Side-chain changes in a nanobody directed at a Deinococcus DUF4926 protein

The target was a DUF4926 domain-containing protein from Deinococcus.

Target sequence: MTEWTSYAAGMELLDTVRLNQDLPNKGLRAGAVGVIVEVYTSPDYAYEVEFVNDDGSTNVMLPLRQEQLDPM

Starting nanobody, numbered sequentially along the chain: QVQLVESGGGLVQAGGSLRLSCAASGFTDRIILDAWYRQAPGKEREWVAAILVVNGRTKYADSVKGRFTISRDNAKNTVYLQMNSLKPEDTAVYYCYVLRLKEYWGQGTQVTVSA

A model of the two together, with the target as the first chain:
Amino acid sequence: MTEWTSYAAGMELLDTVRLNQDLPNKGLRAGAVGVIVEVYTSPDYAYEVEFVNDDGSTNVMLPLRQEQLDPM
Amino acid sequence: QVQLVESGGGLVQAGGSLRLSCAASGFTDRIILDAWYRQAPGKEREWVAAILVVNGRTKYADSVKGRFTISRDNAKNTVYLQMNSLKPEDTAVYYCYVLRLKEYWGQGTQVTVSA
Repeated sequence: MTEWTSYAAGMELLDTVRLNQDLPNKGLRAGAVGVIVEVYTSPDYAYEVEFVNDDGSTNVMLPLRQEQLDPM
Repeated sequence: QVQLVESGGGLVQAGGSLRLSCAASGFTDRIILDAWYRQAPGKEREWVAAILVVNGRTKYADSVKGRFTISRDNAKNTVYLQMNSLKPEDTAVYYCYVLRLKEYWGQGTQVTVSA
């Protein structure tokens, strides 16, 4: 029996990650691959992540929480 | 459309140096990250080094830290891996990796380090 449910808490700068939900107001879909460009610890843990939007027209950078990301 | 062309591999004696290049075409200023991976015979592909395009931040695997340097020429859309103080255990096929909308991989270049 494995207790590895919190392993994603070890994500760090320059890790590649996968978005696990749609963010249509940002032009992103679940499955988009991005990179952690900054880690924030205050007021809450968050990751600045860079993606290319769905149509490839621009780079999008936004803060996301661990639960919005899957490790690669 | 998208092409990654690796070069610079070869045979070198331990303690020597090599410089790998990966020229990317079919991309524009929307690349997020360049990286190098390597795969030795009978082993899984492992990450070696990465450079973030937006700000030039770099990260290295512990096994190569202090010996390898990743860099990027933005005008040429080309990433380099300078490999110094090479060891026989660095022998592997080295793969260029580019992240944009999705992941792109090069075909690999062989690096062989003889004792």

All structures and outcomes were computed rather than measured, with each change judged by comparing the scores of predicted interfaces.

The first candidate carried Asp29Ser in the nanobody's CDR1 and ranked better than its parent, the starting design. The aspartate had only grazed the target's Asn59, and the serine lay lightly against Val52, Gly56, Ser57 and Asn59. Next door, binder Arg30 gained a salt bridge to target Glu50 and a backbone hydrogen bond to Asn59, while binder Val54 met target Val37. Removing a negative charge near an acidic surface may have favored this arrangement. The candidate became the parent.

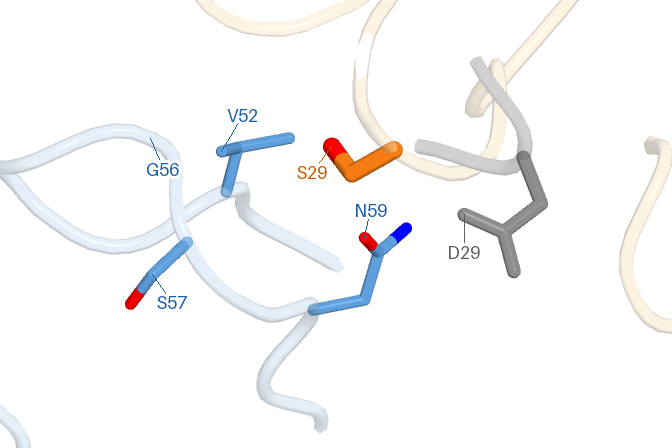
Asp29Ser, with the old side chain in gray, the new one in orange and target Val52, Gly56, Ser57 and Asn59 in blue. Throughout, dashed lines are the polar contacts of just the one model drawn; only those that persist from model to model count as bonds in the text.

Arg30Tyr, also in CDR1, scored below the parent. The tyrosine packed against target Val52, Thr58 and Asn59 and made a main-chain hydrogen bond with Gly56, but it offered Glu50 only a hydrogen bond in place of the salt bridge. Binder Arg100 also lost its bond to the target's Gly56 backbone. The added packing apparently did not repay these losses.

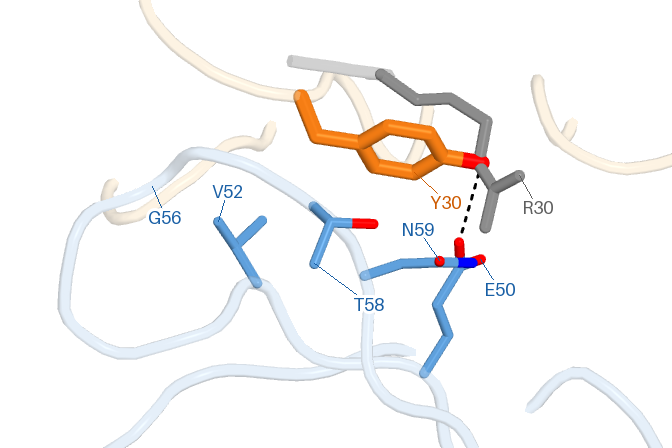
Arg30Tyr with target Glu50, Val52, Gly56, Thr58 and Asn59.

The CDR1 change Ile32Lys was predicted to be severely damaging. Isoleucine had rested on the target's strand residues Val35, Glu50, Phe51 and Val52, whereas the lysine candidate could not be placed reliably. Despite the nearby glutamate, this largely nonpolar patch probably had little tolerance for a buried charge.

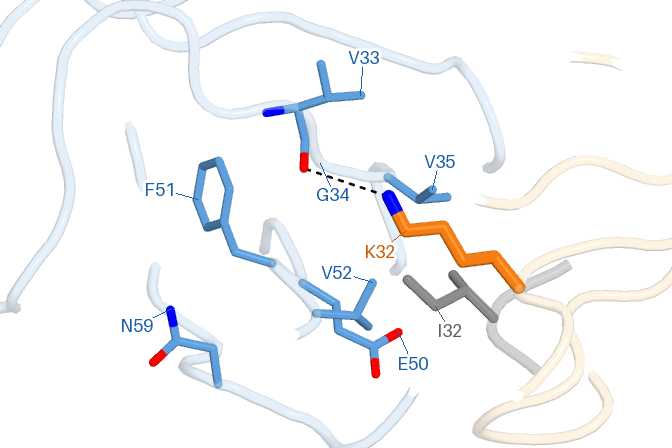
Ile32Lys among target residues including Val35, Glu50, Phe51 and Val52.

In CDR2, Leu52Phe ranked far worse than the parent. The leucine had fitted against target Leu14, Val35 and Val37, and with phenylalanine no dependable complex emerged. Since both side chains are hydrophobic, the likely difficulty was the size and rigidity of the ring.

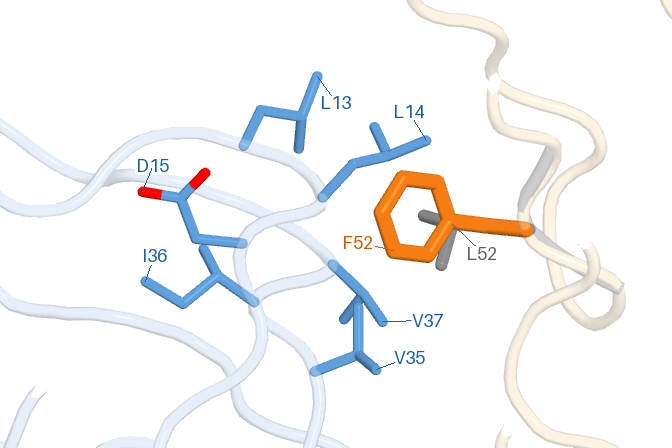
Leu52Phe overlaid on the parent's pose, near target Leu14, Val35 and Val37.

Ile51Leu, one position earlier in CDR2, was predicted to be harmless but brought no gain. Either residue only brushed target Leu14, so exchanging the isomers plausibly mattered little, despite some shifts in packing elsewhere. The parent was retained.

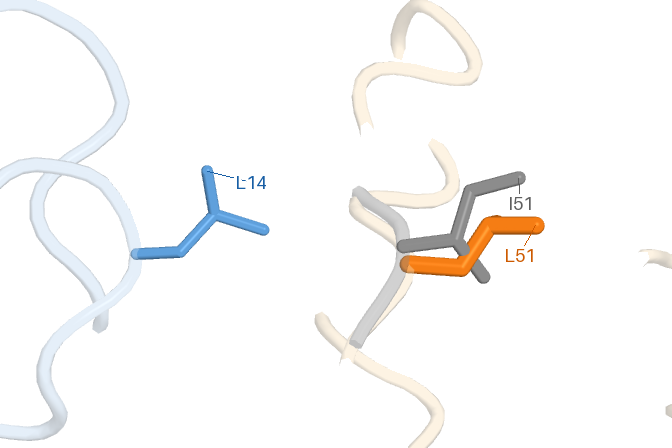
Ile51Leu beside target Leu14.

With Ile32His in CDR1, the candidate was inferior by the score. The isoleucine's contacts with target Val35, Glu50, Phe51 and Val52 gave way to an uncertain placement of the nanobody. Histidine's polar ring cost less than lysine had, but both results suggested a preference for an aliphatic side chain.

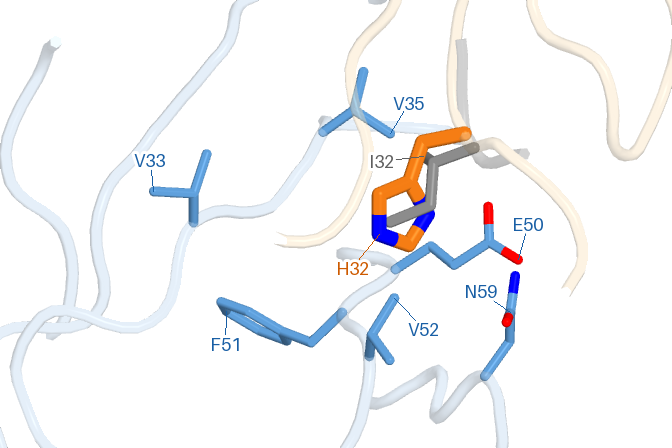
Ile32His with target Val33, Val35, Glu50, Phe51, Val52 and Asn59.

Asn55Phe in CDR2 scored far below the parent. The asparagine had made only glancing contact with target Val37, yet its replacement left the binding mode unresolved. The contacts did not explain so large an effect, although asparagine can support turn conformations that suit phenylalanine poorly.

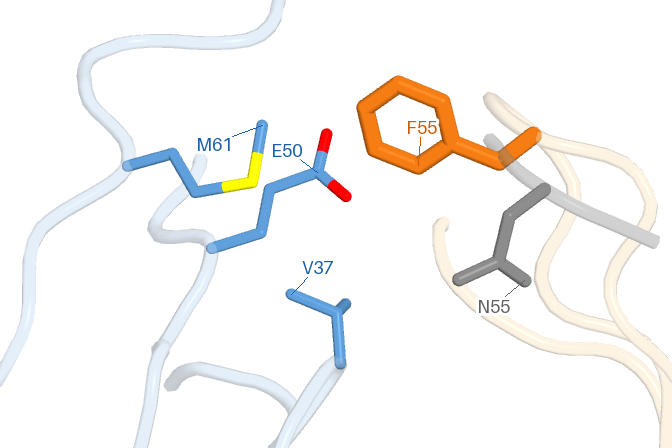
Asn55Phe near target Val37, Glu50 and Met61.

The CDR1 change Arg30Thr was predicted to be harmful. The short threonine scarcely reached target Val52 and Asn59, and both the salt bridge to Glu50 and the hydrogen bond to Asn59 disappeared. Binder Val54 also came away from target Val37 and Met61. As with tyrosine, giving up the ion pair seemed costly in this parent.

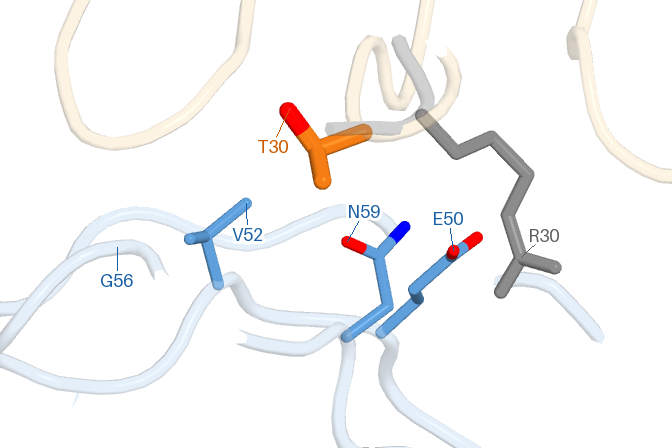
Arg30Thr with target Glu50, Val52, Gly56 and Asn59.

In CDR3, Leu101Phe ranked about level with the parent and was not adopted. Both side chains lay against target Val52. There appeared to be room for a ring here, but it found no additional partner.

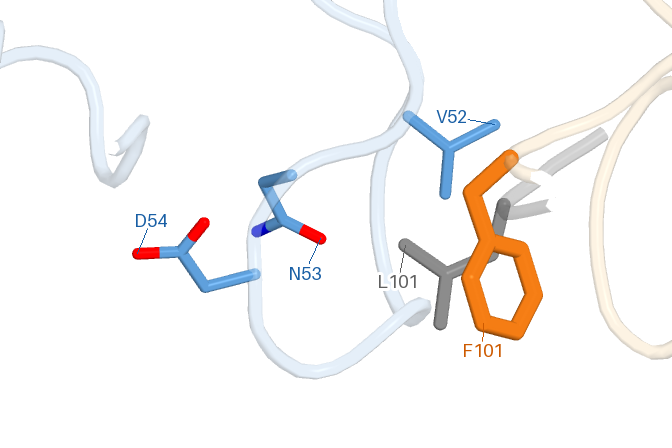
Leu101Phe beside target Val52, Asn53 and Asp54.

Arg57Trp in CDR2 was greatly inferior by the score. Arginine had leaned on target Leu13 and formed a salt bridge with Glu38, while tryptophan yielded no trustworthy arrangement of the two proteins. The lost charge and the broad indole ring may both have contributed.

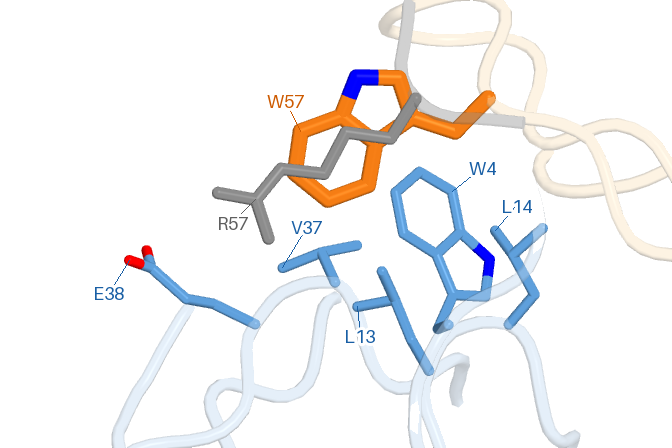
Arg57Trp with target Trp4, Leu13, Leu14, Val37 and Glu38.

Lys59Ser, also in CDR2, was predicted to be very harmful. The lysine had paired with target Glu12 and Asp15 while packing against Leu14, a role well suited to a long hydrocarbon stem with a positive tip. Serine has neither feature, which probably explains why the complex could no longer be modelled with confidence.

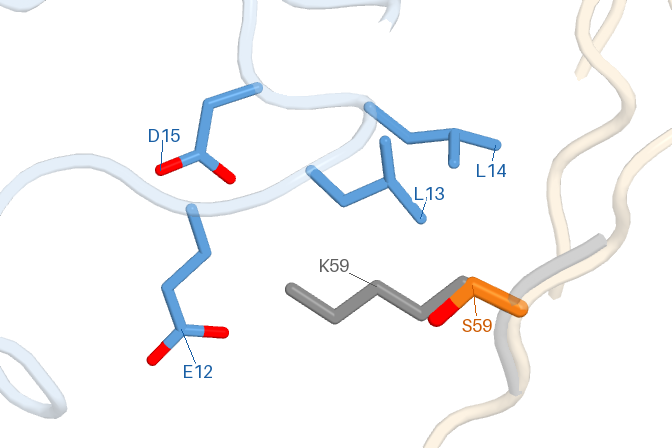
Lys59Ser overlaid on the parent's pose, with target Glu12, Leu13, Leu14 and Asp15.

The CDR3 change Leu101Lys scored above the parent. Lysine preserved the leucine's contact with target Val52 and extended to Asp54, packing against that loop residue and hydrogen bonding to its backbone. Its stem apparently did the leucine's job, and its charge may have suited the acidic loop. The change was carried forward alongside Asp29Ser.

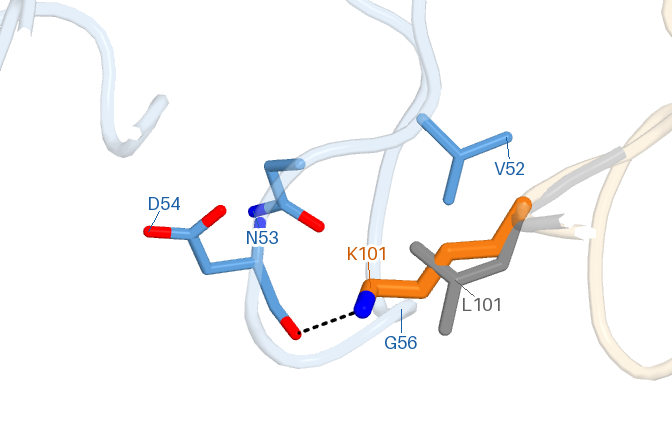
Leu101Lys with target Val52, Asn53, Asp54 and Gly56.

At the neighboring CDR3 position, Arg100Ser was predicted to be advantageous. Arginine had packed against target Val52 and bonded to the Gly56 backbone, whereas serine merely skimmed Val52. Elsewhere, binder Ser29 settled on target Gly56, binder Tyr97 met target Thr16, and binder Lys59 bonded to the backbone of target Leu13. Binder Arg30, however, lost its salt bridge to target Glu50 and its hydrogen bond to Asn59. The benefit may have come from this wider resettling once a bulky residue was gone. This candidate became the parent.

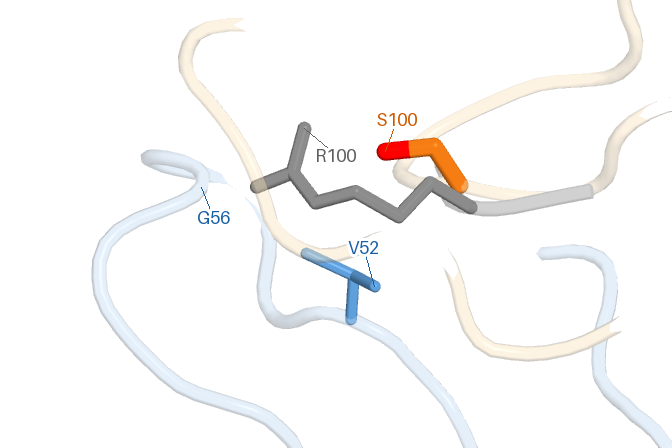
Arg100Ser beside target Val52 and Gly56.

Arg30Asp in CDR1 ranked far worse than this parent. The arginine now only packed against target Asn59, and aspartate kept that contact and added a hydrogen bond. However, binder Ser29 lost its packing on target Gly56, binder Lys101 its bond to target Asp54, and binder Glu103 its contact with target Val33. Repulsion from the target's acidic groups was a plausible cause.

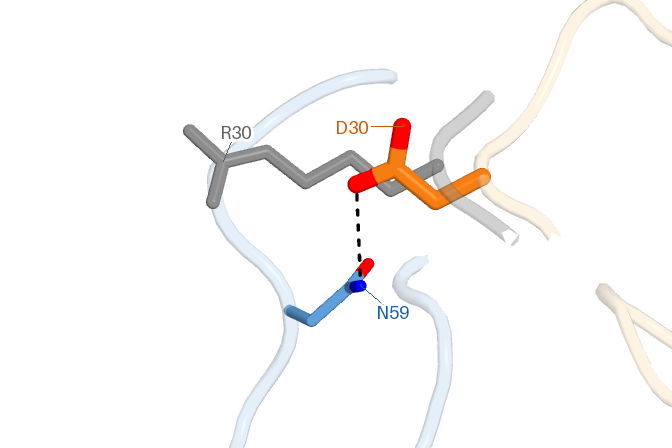
Arg30Asp beside target Asn59.

Leu99Ala in CDR3 was predicted to be tolerated, scoring about the same as the parent. Leucine had covered target Val33 and Gly34, while alanine hardly reached Thr16, Val33 or Val35. New contacts from binder Arg30 to target Gly56 and Ser57 may have offset the loss. The leucine stayed.

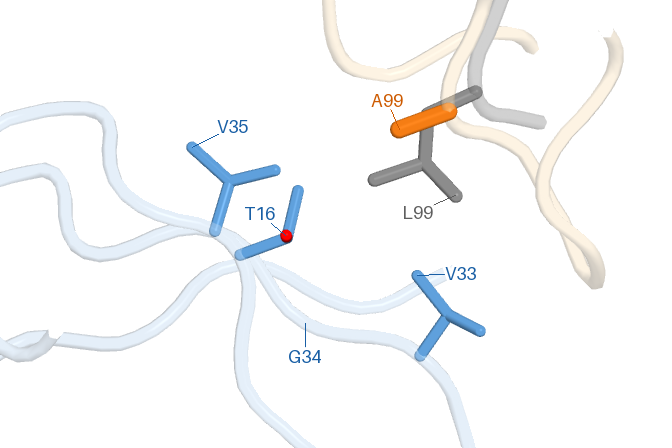
Leu99Ala with target Thr16, Val33, Gly34 and Val35.

The candidate with Ala50Ile in CDR2 scored far below the parent. Both residues made only marginal contact with target Leu14, but binder Leu52, Tyr97 and Leu99 lost their packing against target Val35, Thr16 and Gly34, respectively. The larger, branched side chain may have disturbed the seating of this face, and hydrogen bonds gained elsewhere did not compensate.

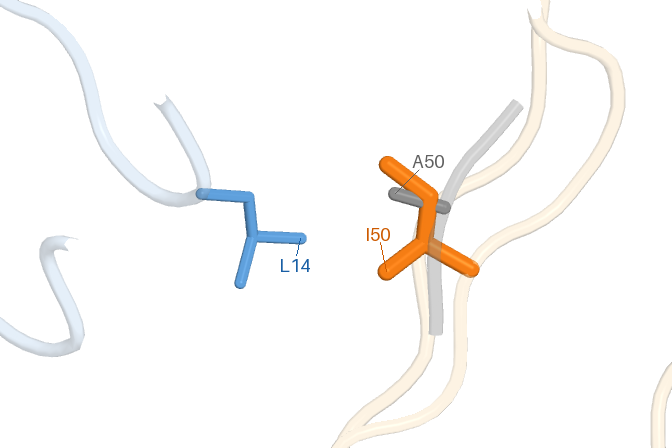
Ala50Ile beside target Leu14.

Arg57Asn, another CDR2 change, ranked worse than the parent. Asparagine just touched target Leu14, giving up the arginine's packing on Leu13 and its salt bridge with Glu38. Together with the tryptophan result, this suggested that the position needed both reach and positive charge.

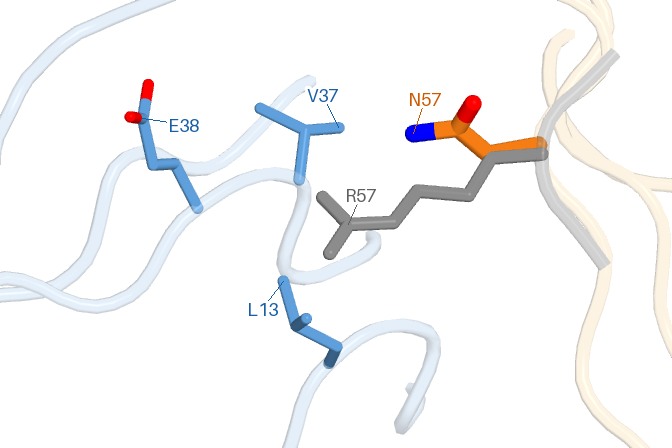
Arg57Asn with target Leu13, Val37 and Glu38.

In CDR1, Arg30Pro was superior by the score and was kept. The arginine's contact with target Asn59 was replaced by packing against Val52 and Thr58. Tyrosine had reached these residues too, but it and threonine were tested when there was still a salt bridge to lose. Proline had no such cost to pay, avoided aspartate's negative charge and may also have stiffened the loop.

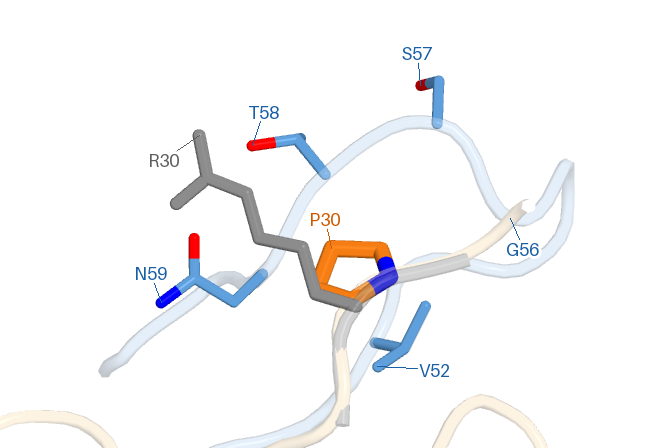
Arg30Pro with target Val52, Gly56, Ser57, Thr58 and Asn59.

Leu99Tyr in CDR3 was predicted to be highly damaging. Leucine had lain against target Val33 and Gly34, and the tyrosine candidate found no well-defined position on the target. Because alanine had been tolerated, the likelier problem was fitting a large, polar-tipped ring against the strand.

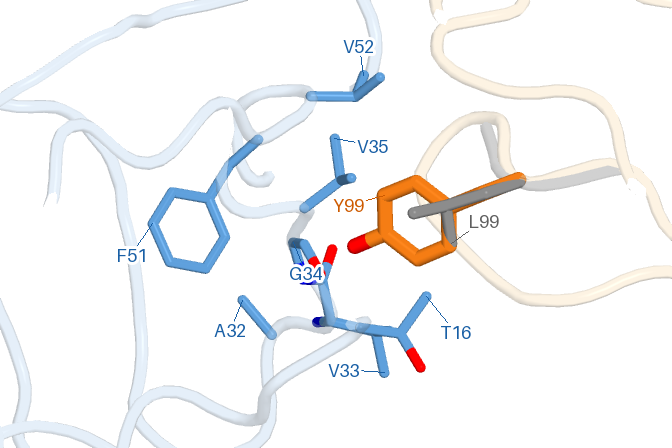
Leu99Tyr overlaid on the parent's pose, near target Thr16, Val33, Gly34 and Val35.

The best design overall was Asp29Ser/Arg30Pro/Arg100Ser/Leu101Lys. It ranked far better than the starting nanobody, and its interface was predicted with confidence.

Final sequence: QVQLVESGGGLVQAGGSLRLSCAASGFTSPIILDAWYRQAPGKEREWVAAILVVNGRTKYADSVKGRFTISRDNAKNTVYLQMNSLKPEDTAVYYCYVLSKKEYWGQGTQVTVSA

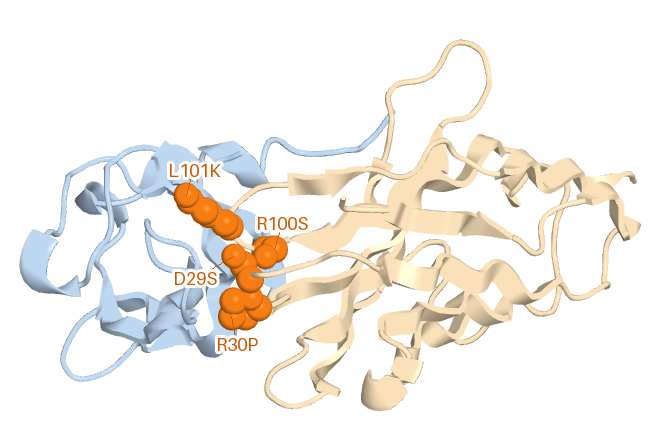
The final complex, with the target in pale blue, the binder in pale orange and the changed side chains as orange spheres.

The predictions favored a binder that laid aliphatic side chains on the target's hydrophobic strands and met the flanking acids with long, positive ones. Binder Ile32 covered target Val35, Phe51 and Val52, and binder Leu52 covered target Leu14, Val35 and Val37. Beside them, binder Arg57 and Lys59 paired with target Glu38 and Glu12, respectively. Every replacement tried at these positions ranked worse.

The predicted gains lay around target Val52 and the loop that follows it. There the binder did best with small, neutral serines at positions 29 and 100, a lysine at 101 that reached target Asp54 and, with Ser100 already present, a proline at 30. The features to avoid in the binder were negative charge at 29 or 30, polar or charged residues at 32, loss of the basic side chains at 57 and 59, and added bulk at 50, 52, 55 or 99.